Designing a minibinder against a CheX-like domain

The target, a chemotaxis phosphatase CheX-like domain-containing protein from Actinomycetota, poses a problem of mixed chemistry. Its site combines hydrophobic side chains, an acidic helical face and a loop with an accessible backbone, and a binder must accommodate them together. All structures and binding outcomes here are computed predictions, with no assay behind them.

Target sequence: MRTGALRPEEGQMQTGELTYGAAPEMVAELVSLAWSTFVGSEIGRVDDEVATTDVMCSSISIHGPWSATLLLYCQQQVATASTASVLGMDPAEVEQGDVRDIMGELANIIGGNLKGAVSDDNAAWKLSLPVVSDGMQTVPGSKLTTQLAFIGPWGLIGCQIREHE

Starting binder, 66 residues: SDPERVRLAAELLRALRERYGPDVLLDASSAEDFAGVVVESSREPDGRPPIPPELVRRAEAFLASQ

A model of the two together, with the target as the first chain:
Amino acid sequence: MRTGALRPEEGQMQTGELTYGAAPEMVAELVSLAWSTFVGSEIGRVDDEVATTDVMCSSISIHGPWSATLLLYCQQQVATASTASVLGMDPAEVEQGDVRDIMGELANIIGGNLKGAVSDDNAAWKLSLPVVSDGMQTVPGSKLTTQLAFIGPWGLIGCQIREHE
Amino acid sequence: SDPERVRLAAELLRALRERYGPDVLLDASSAEDFAGVVVESSREPDGRPPIPPELVRRAEAFLASQ
């Protein structure tokens, strides 16, 4: 999965024309794969708006010739149930620290796979550590380029890609 | 096991974020890479918040088992 968002151009003769980016369909596949593989549940893409009240949000940034922040967010009950499923625990026994840890790891998994999918050997690519918050995060100086929503067994999940300017 | 590996990776990430802050960028993206960074960081006094010794021991055990 290497293309879809931008033209695949080689910059051999015109190095300034290398173009990078992420197709929304590829981002959606990575989110769905993270849930199926690590949470153990299927999620489906929908057109619904994902509520931003009472949410947990985790984010991770890719830095290179293309730089962007991926934000993953959902209401507390979805985050807790997903965490319980990852850890094989009763949801009632899940602590908030567990939820924050697992939301961070999910962002790292998706962001790491996204970095792998968009990167090449022509540049240095770096990945930030995840940032987890109670409430939706902002990314100053960024442009929203992808907005996705998914429905799973416990509710809606949102994902955004915000490209750095 | 799978849940145990995911929990370890999550705890390593949290410890690295607490120690290095949100602005640090790494080549690393795997549990093995994070464990390696944690072990090396525990050996270098630099004034940053220390990584909990129990987590360092878990990171060492994890690397030895790979």
């Amino acid at each position: 999965m290497r293309t879809g968002a931008l033209r695949p151009e080689e910059g051999q003769m015109q190095t300034g024309e290398l173009t990078y980016g992420a197709a929304p369909e590829m981002v959606a596949e990575l989110v769905s794969l993270a849930w199926s593989t690590f949470v153990g549940s299927e999620i489906g893409r929908v057109d619904d708006e994902v509520a931003t009240t009472d949410v947990m949000c985790s984010s991770i940034s890719i830095h290179g010739p293309w730089s962007a922040t991926l934000l993953l967010y959902c209401q507390q009950q979805v985050a807790t149930a997903s965490t319980a499923s990852v850890l094989g625990m009763d949801p009632a026994e899940v602590e908030q620290g567990d939820v924050r840890d697992i939301m961070g790891e999910l962002a790292n998994i998706i962001g790491g796979n996204l970095k792998g999918a968009v990167s090449d050997d022509n540049a240095a690519w770096k990945l930030s550590l995840p940032v987890v918050s109670d409430g939706m995060q902002t990314v100053p100086g960024s442009k929203l380029t992808t907005q996705l929503a998914f429905i799973g067994p416990w509710g809606l999940i949102g994902c955004q890609i915000r490209e750095h300017e | 096991s799978d849940p145990e590996r995911v929990r370890l990776a999550a705890e390593l990430l949290r410890a690295l974020r607490e120690r290095y802050g949100p602005d640090v960028l790494l080549d690393a993206s795997s549990a093995e890479d994070f464990a390696g960074v944690v072990v090396e960081s525990s050996r270098e006094p630099d004034g940053r918040p220390p990584i909990p010794p129990e987590l360092v021991r878990r990171a060492e055990a994890f690397l030895a088992s790979q």

At the start, the binder's first helix runs from target F38, V86 and L87 past the acidic D98, D101 and E105. The binder loop that follows lies along target residues 126 to 129, and F34 in the binder's second helix meets target N108. Each design is made from, and compared with, the working design, the best found up to that point.

1. With L13R and L25E, predicted affinity rises. In the first helix, L13 lay against target E105, N108 and P130. Arginine keeps the P130 contact, reaches L129, forms a salt bridge with E105 and hydrogen-bonds to the D101 backbone. In the binder loop, E25 retains leucine's contacts with target H63, K126 and S128 and adds a hydrogen bond to H63. Both substitutions give polar target groups a partner, so either may contribute. This becomes the working design.

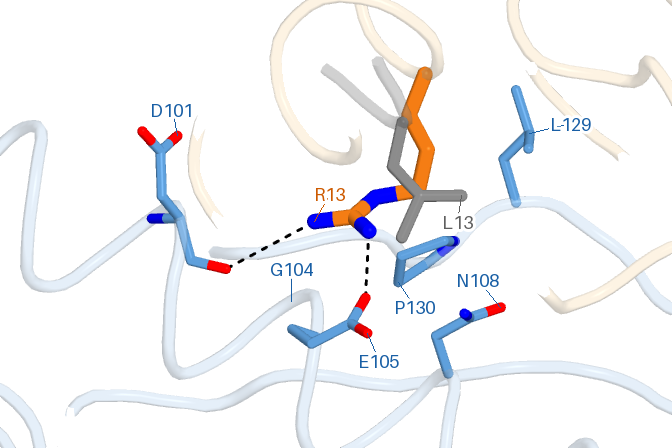
L13R beside target D101, E105, N108, L129 and P130, with the old side chain gray, the new one orange and target residues blue. Dashes in these pictures mark polar contacts in a single prediction; a bond that most other predictions lack is treated as absent in the text.

2. The design carrying R13Y and E25Q ranks far worse. The model cannot place it reliably, so its contacts are unknown. Both substitutions remove a charge: tyrosine cannot reproduce the salt bridge to target E105, although glutamine could in principle still hydrogen-bond to target H63.

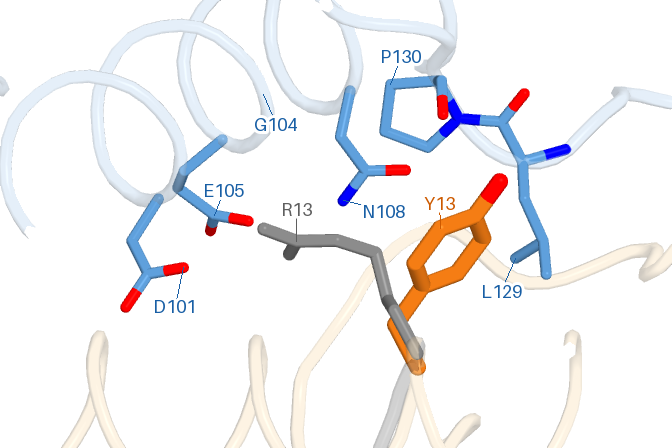
R13Y laid onto the earlier design's pose, near target D101, E105, L129 and P130.

3. L16K together with D27S is predicted to be very harmful, and no dependable binding geometry emerges. In the first helix, L16 only grazed target L129, while D27 in the binder loop formed a salt bridge with target K126. Losing that acid while adding a lysine near a hydrophobic side chain could explain the drop.

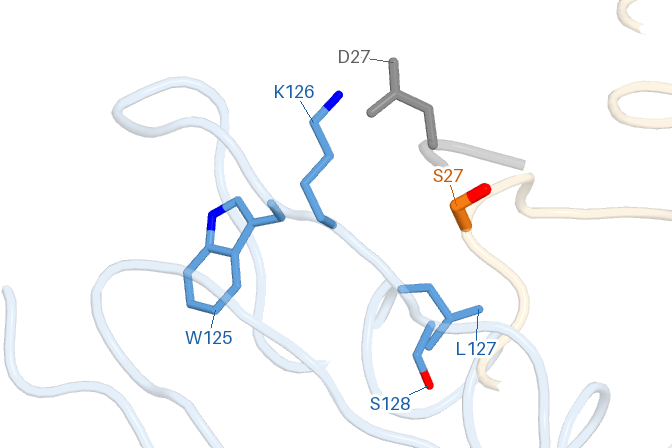
D27S laid onto the earlier design's pose, near target W125, K126, L127 and S128.

4. Combining V6I and L26F is predicted to be helpful. In the binder loop, F26 preserves leucine's backbone hydrogen bond to target L127 and adds a contact with L129, a suitable nonpolar partner for its ring. In the first helix, I6 keeps valine's contact with target F38 but not with I102. Binder R13 also loses its hydrogen bond to target D101, so the ring is a plausible, though unisolated, source of the gain. Both substitutions enter the working design.

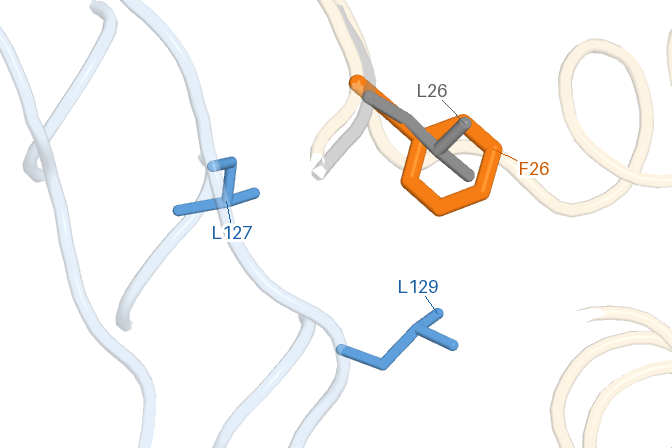
L26F beside target L127 and L129.

5. The pair P3L and F34N scores far below the working design, and its placement on the target is uncertain. Binder P3 rested on target L87, and F34 on target L129. Asparagine is a small, polar substitute for a ring that covers leucine, while replacing proline may alter the start of the first helix.

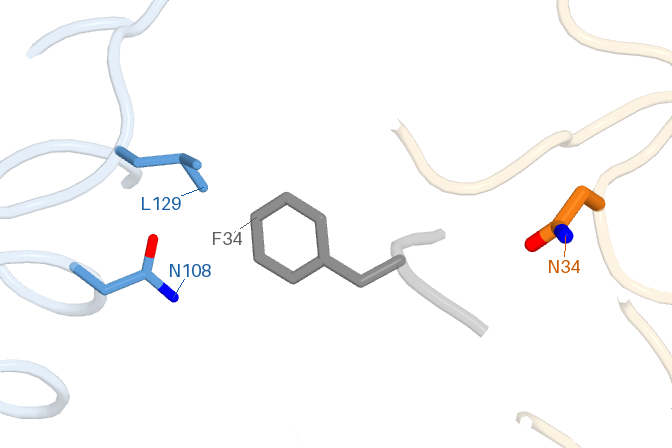
F34N laid onto the earlier design's pose, near target N108 and L129.

6. Predicted affinity falls steeply with P3A, R7L and L16F. No reliable complex is obtained. The clearest chemical cost is at binder position 7, where leucine cannot replace arginine's salt bridge to target D98. The other substitutions alter residues that touched target L87 and skimmed L129, and their share is unknown.

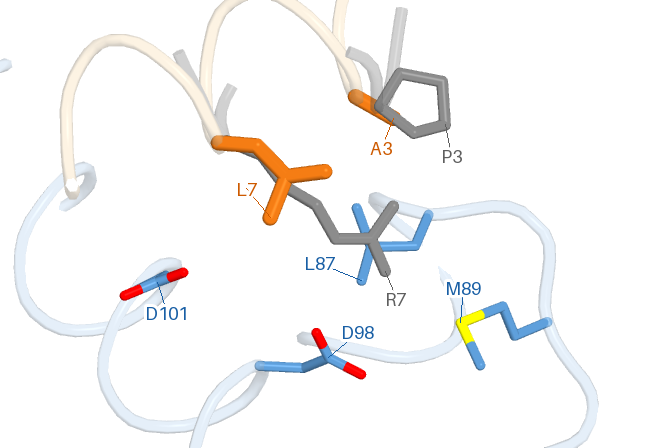
R7L and P3A laid onto the earlier design's pose, near target L87, M89, D98 and D101.

7. A10E with F26L ranks much worse. Binder A10 sat against target D101, and glutamate brings a like charge close to that acid. Binder L26 keeps the backbone bond to target L127 but gives up L129, and binder D27 switches its salt bridge from target K126 to K115. Since earlier working designs tolerated L26, repulsion at position 10 is the stronger suspect.

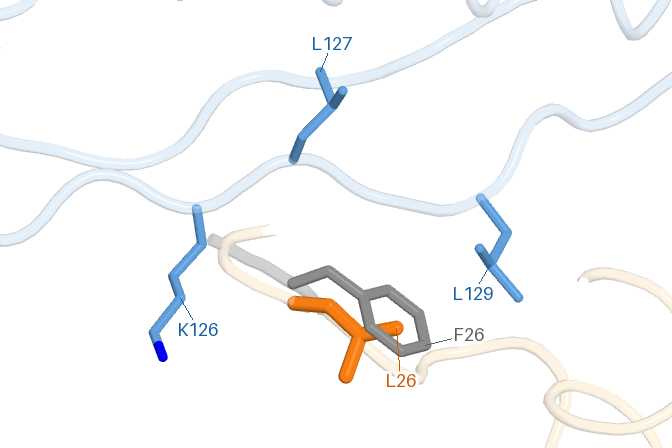
F26L beside target K126, L127 and L129.

8. P3A and A10V together are predicted to do great harm. The model finds no convincing arrangement for the complex. Alanine removes the proline ring that met target L87, and valine puts a branched side chain, less suited to a helix, against target D101. Either could unsettle the first helix.

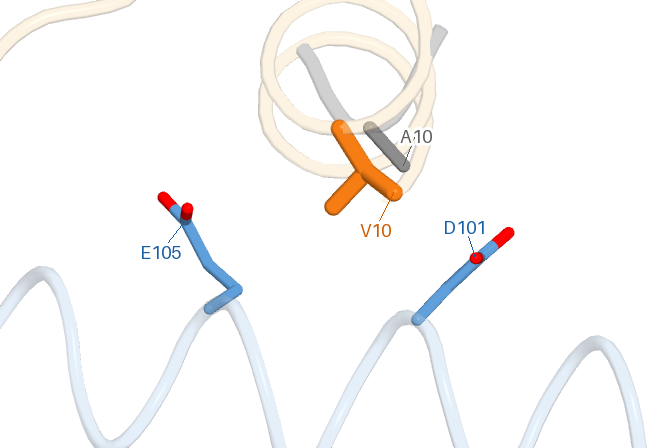
A10V laid onto the earlier design's pose, near target D101 and E105.

9. The design with D2R, P52S and F62L scores above the working design. Binder D2 had no persistent partner, whereas R2 hydrogen-bonds to the backbone of target F38 and V86, as suits a long side chain that donates hydrogen bonds. Binder positions 52, in a loop, and 62, in the third helix, make no lasting target contact before or after. The contacts point to R2, though effects on the fold cannot be excluded. All three are carried forward.

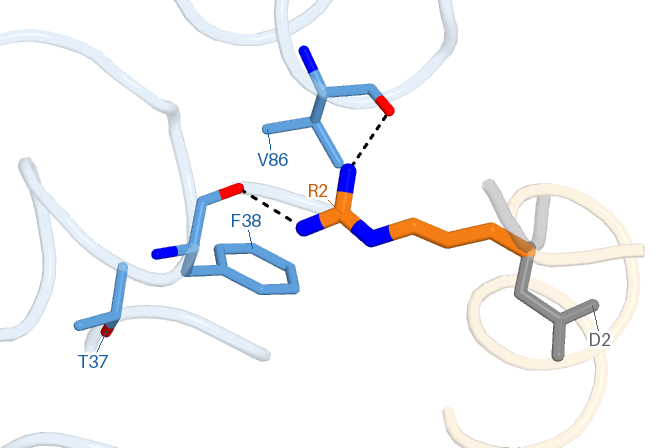
D2R beside target T37, F38 and V86.

10. R17V and V24T bring a large fall in predicted affinity. In the first helix, R17 only brushed target L129, P130 and V131, and valine now rests on L129. In the binder loop, V24 lay against that same leucine, but T24 hardly reaches it. A polar hydroxyl may suit this spot poorly, yet such modest changes do not fully explain the loss.

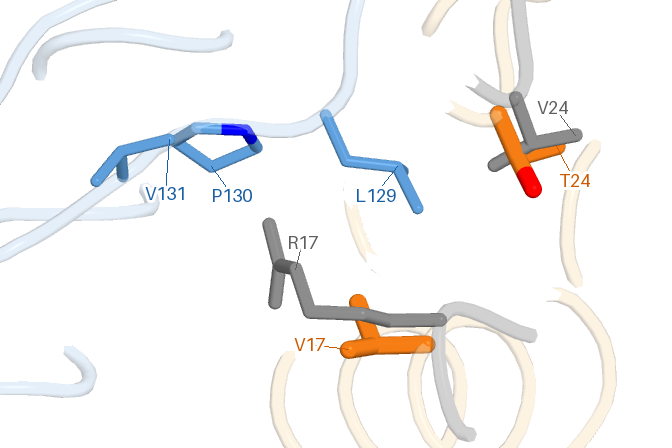
V24T and R17V beside target L129, P130 and V131.

11. Introducing P3Y, I6K and S29T gives a design that ranks far worse. Its binding mode is unresolved. Lysine puts a charge where binder I6 met the ring of target F38, and tyrosine adds bulk where P3 met target L87. In the binder loop, S29 bonded to target N108 through its backbone, which threonine could in principle still do.

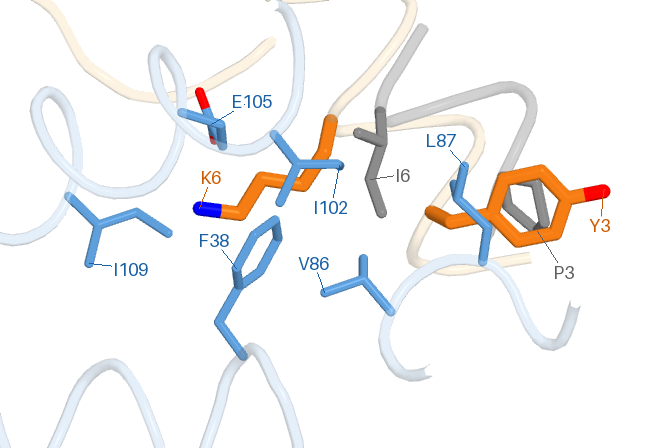
P3Y and I6K laid onto the earlier design's pose, near target F38, V86, L87 and I102.

12. I6M plus A10I scores well below the working design. Binder M6 extends beyond target F38 to V86 and I102, and I10, like alanine, touches target D101. However, binder R2 loses its hydrogen bonds and P3 leaves target L87. The bulkier or longer side chains may displace the start of the helix, costing more than they add.

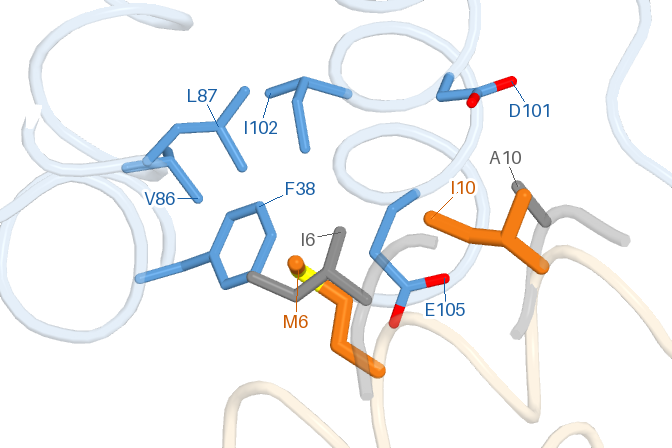
I6M and A10I beside target F38, V86, L87, D101 and I102.

13. E25L, F34A and E40A are predicted to be strongly harmful as a set. Binder L25 still touches target H63 and K126 but cannot make glutamate's hydrogen bond. Binder A34 no longer reaches target L129, and position 40, also in the second helix, has no stable contact with either residue in place. Binder V24 also leaves L129 and F26 loses its backbone bond to target L127, suggesting that the loop has loosened.

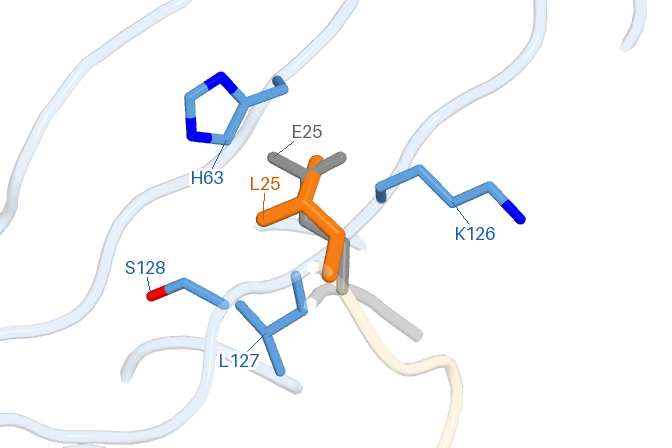
E25L beside target H63, K126, L127 and S128.

14. With R17K and F26Y, predicted affinity drops sharply. Binder K17 only skims target L129, where arginine also skimmed P130 and V131. Binder Y26 keeps phenylalanine's contacts with target L127 and L129, though binder V24 loses L129. The added hydroxyl may disturb this nonpolar cluster, but the contacts account poorly for so large an effect.

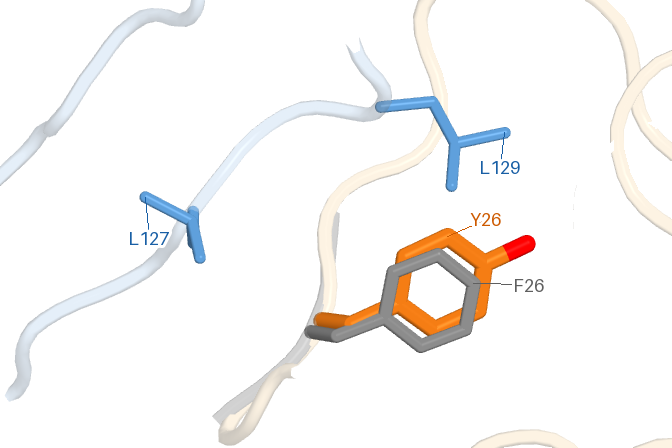
F26Y beside target L127 and L129.

15. R7K paired with E25W ranks worse. Binder K7 keeps the salt bridge to target D98 and adds one to D101. Binder W25 spreads beyond target H63 and K126 to S61, I62, L127 and S128, but forfeits the hydrogen bond to H63. Broader coverage may not repay that lost polar match.

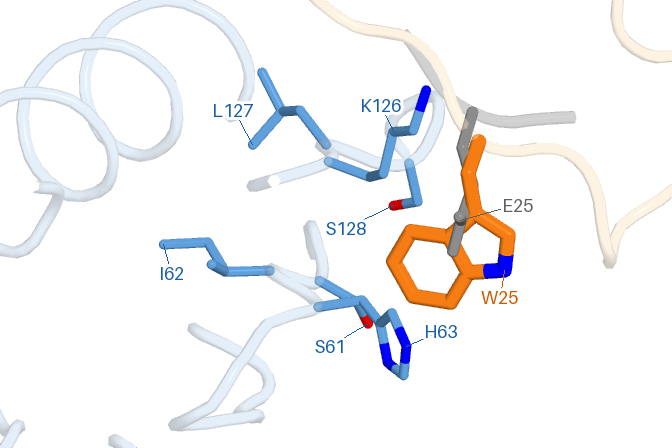
E25W beside target S61, I62, H63, K126, L127 and S128.

16. The combination of A9I, A10L and L16E scores far below the working design. In the first helix, I9 gains a contact with target E105, L10 reaches past D101 to I102, and E16 presses on L129, which leucine only grazed. These contacts largely mismatch charged and nonpolar groups. Binder R2 also loses target V86, P3 loses L87 and I6 trades F38 for V86, suggesting a shifted helix.

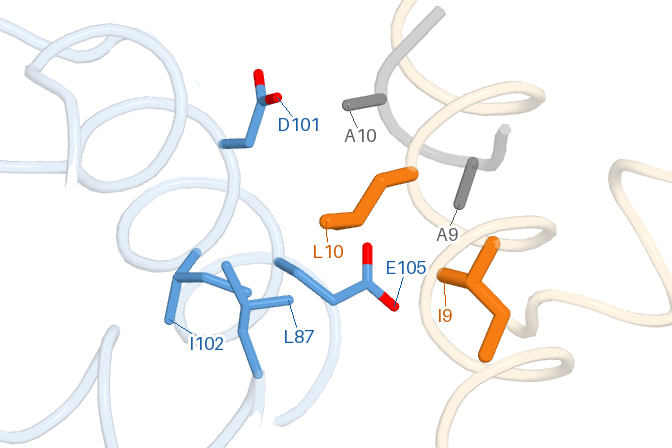
A10L and A9I beside target L87, D101, I102 and E105.

The best design overall is design 9, which carries D2R, V6I, L13R, L25E, L26F, P52S and F62L. It ranks far better than the start, and its interface is predicted with confidence.

Final binder: SRPERIRLAAELRRALRERYGPDVEFDASSAEDFAGVVVESSREPDGRPPISPELVRRAEALLASQ

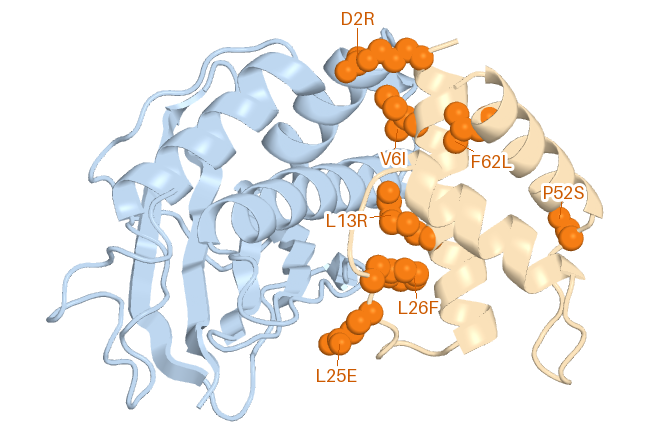
The final complex, with the target pale blue, the binder pale orange and side chains that differ from the start as orange spheres.

Because substitutions always came in groups, the preferences at single positions are inferences. Along the binder's first helix, the predictions favor arginines at 7, 13 and 14, facing target D98, E105 and D101 respectively, and another at 2 to bond with the target backbone. Nonpolar P3 and I6 cover target L87 and F38. Position 10 appears to need a small residue, since every design that replaced alanine ranks far worse.

In the binder loop, the predictions favor acids at 25 and 27 for target H63 and K126, with backbone bonds from positions 26, 27 and 29 to target L127, K115 and N108. Hydrophobic V24 and F26 join F34 of the second helix around target L129. The predictions weigh against bulk or negative charge facing target D101, polar groups in the cluster around L129, and extra surface contact gained at the expense of hydrogen bonds.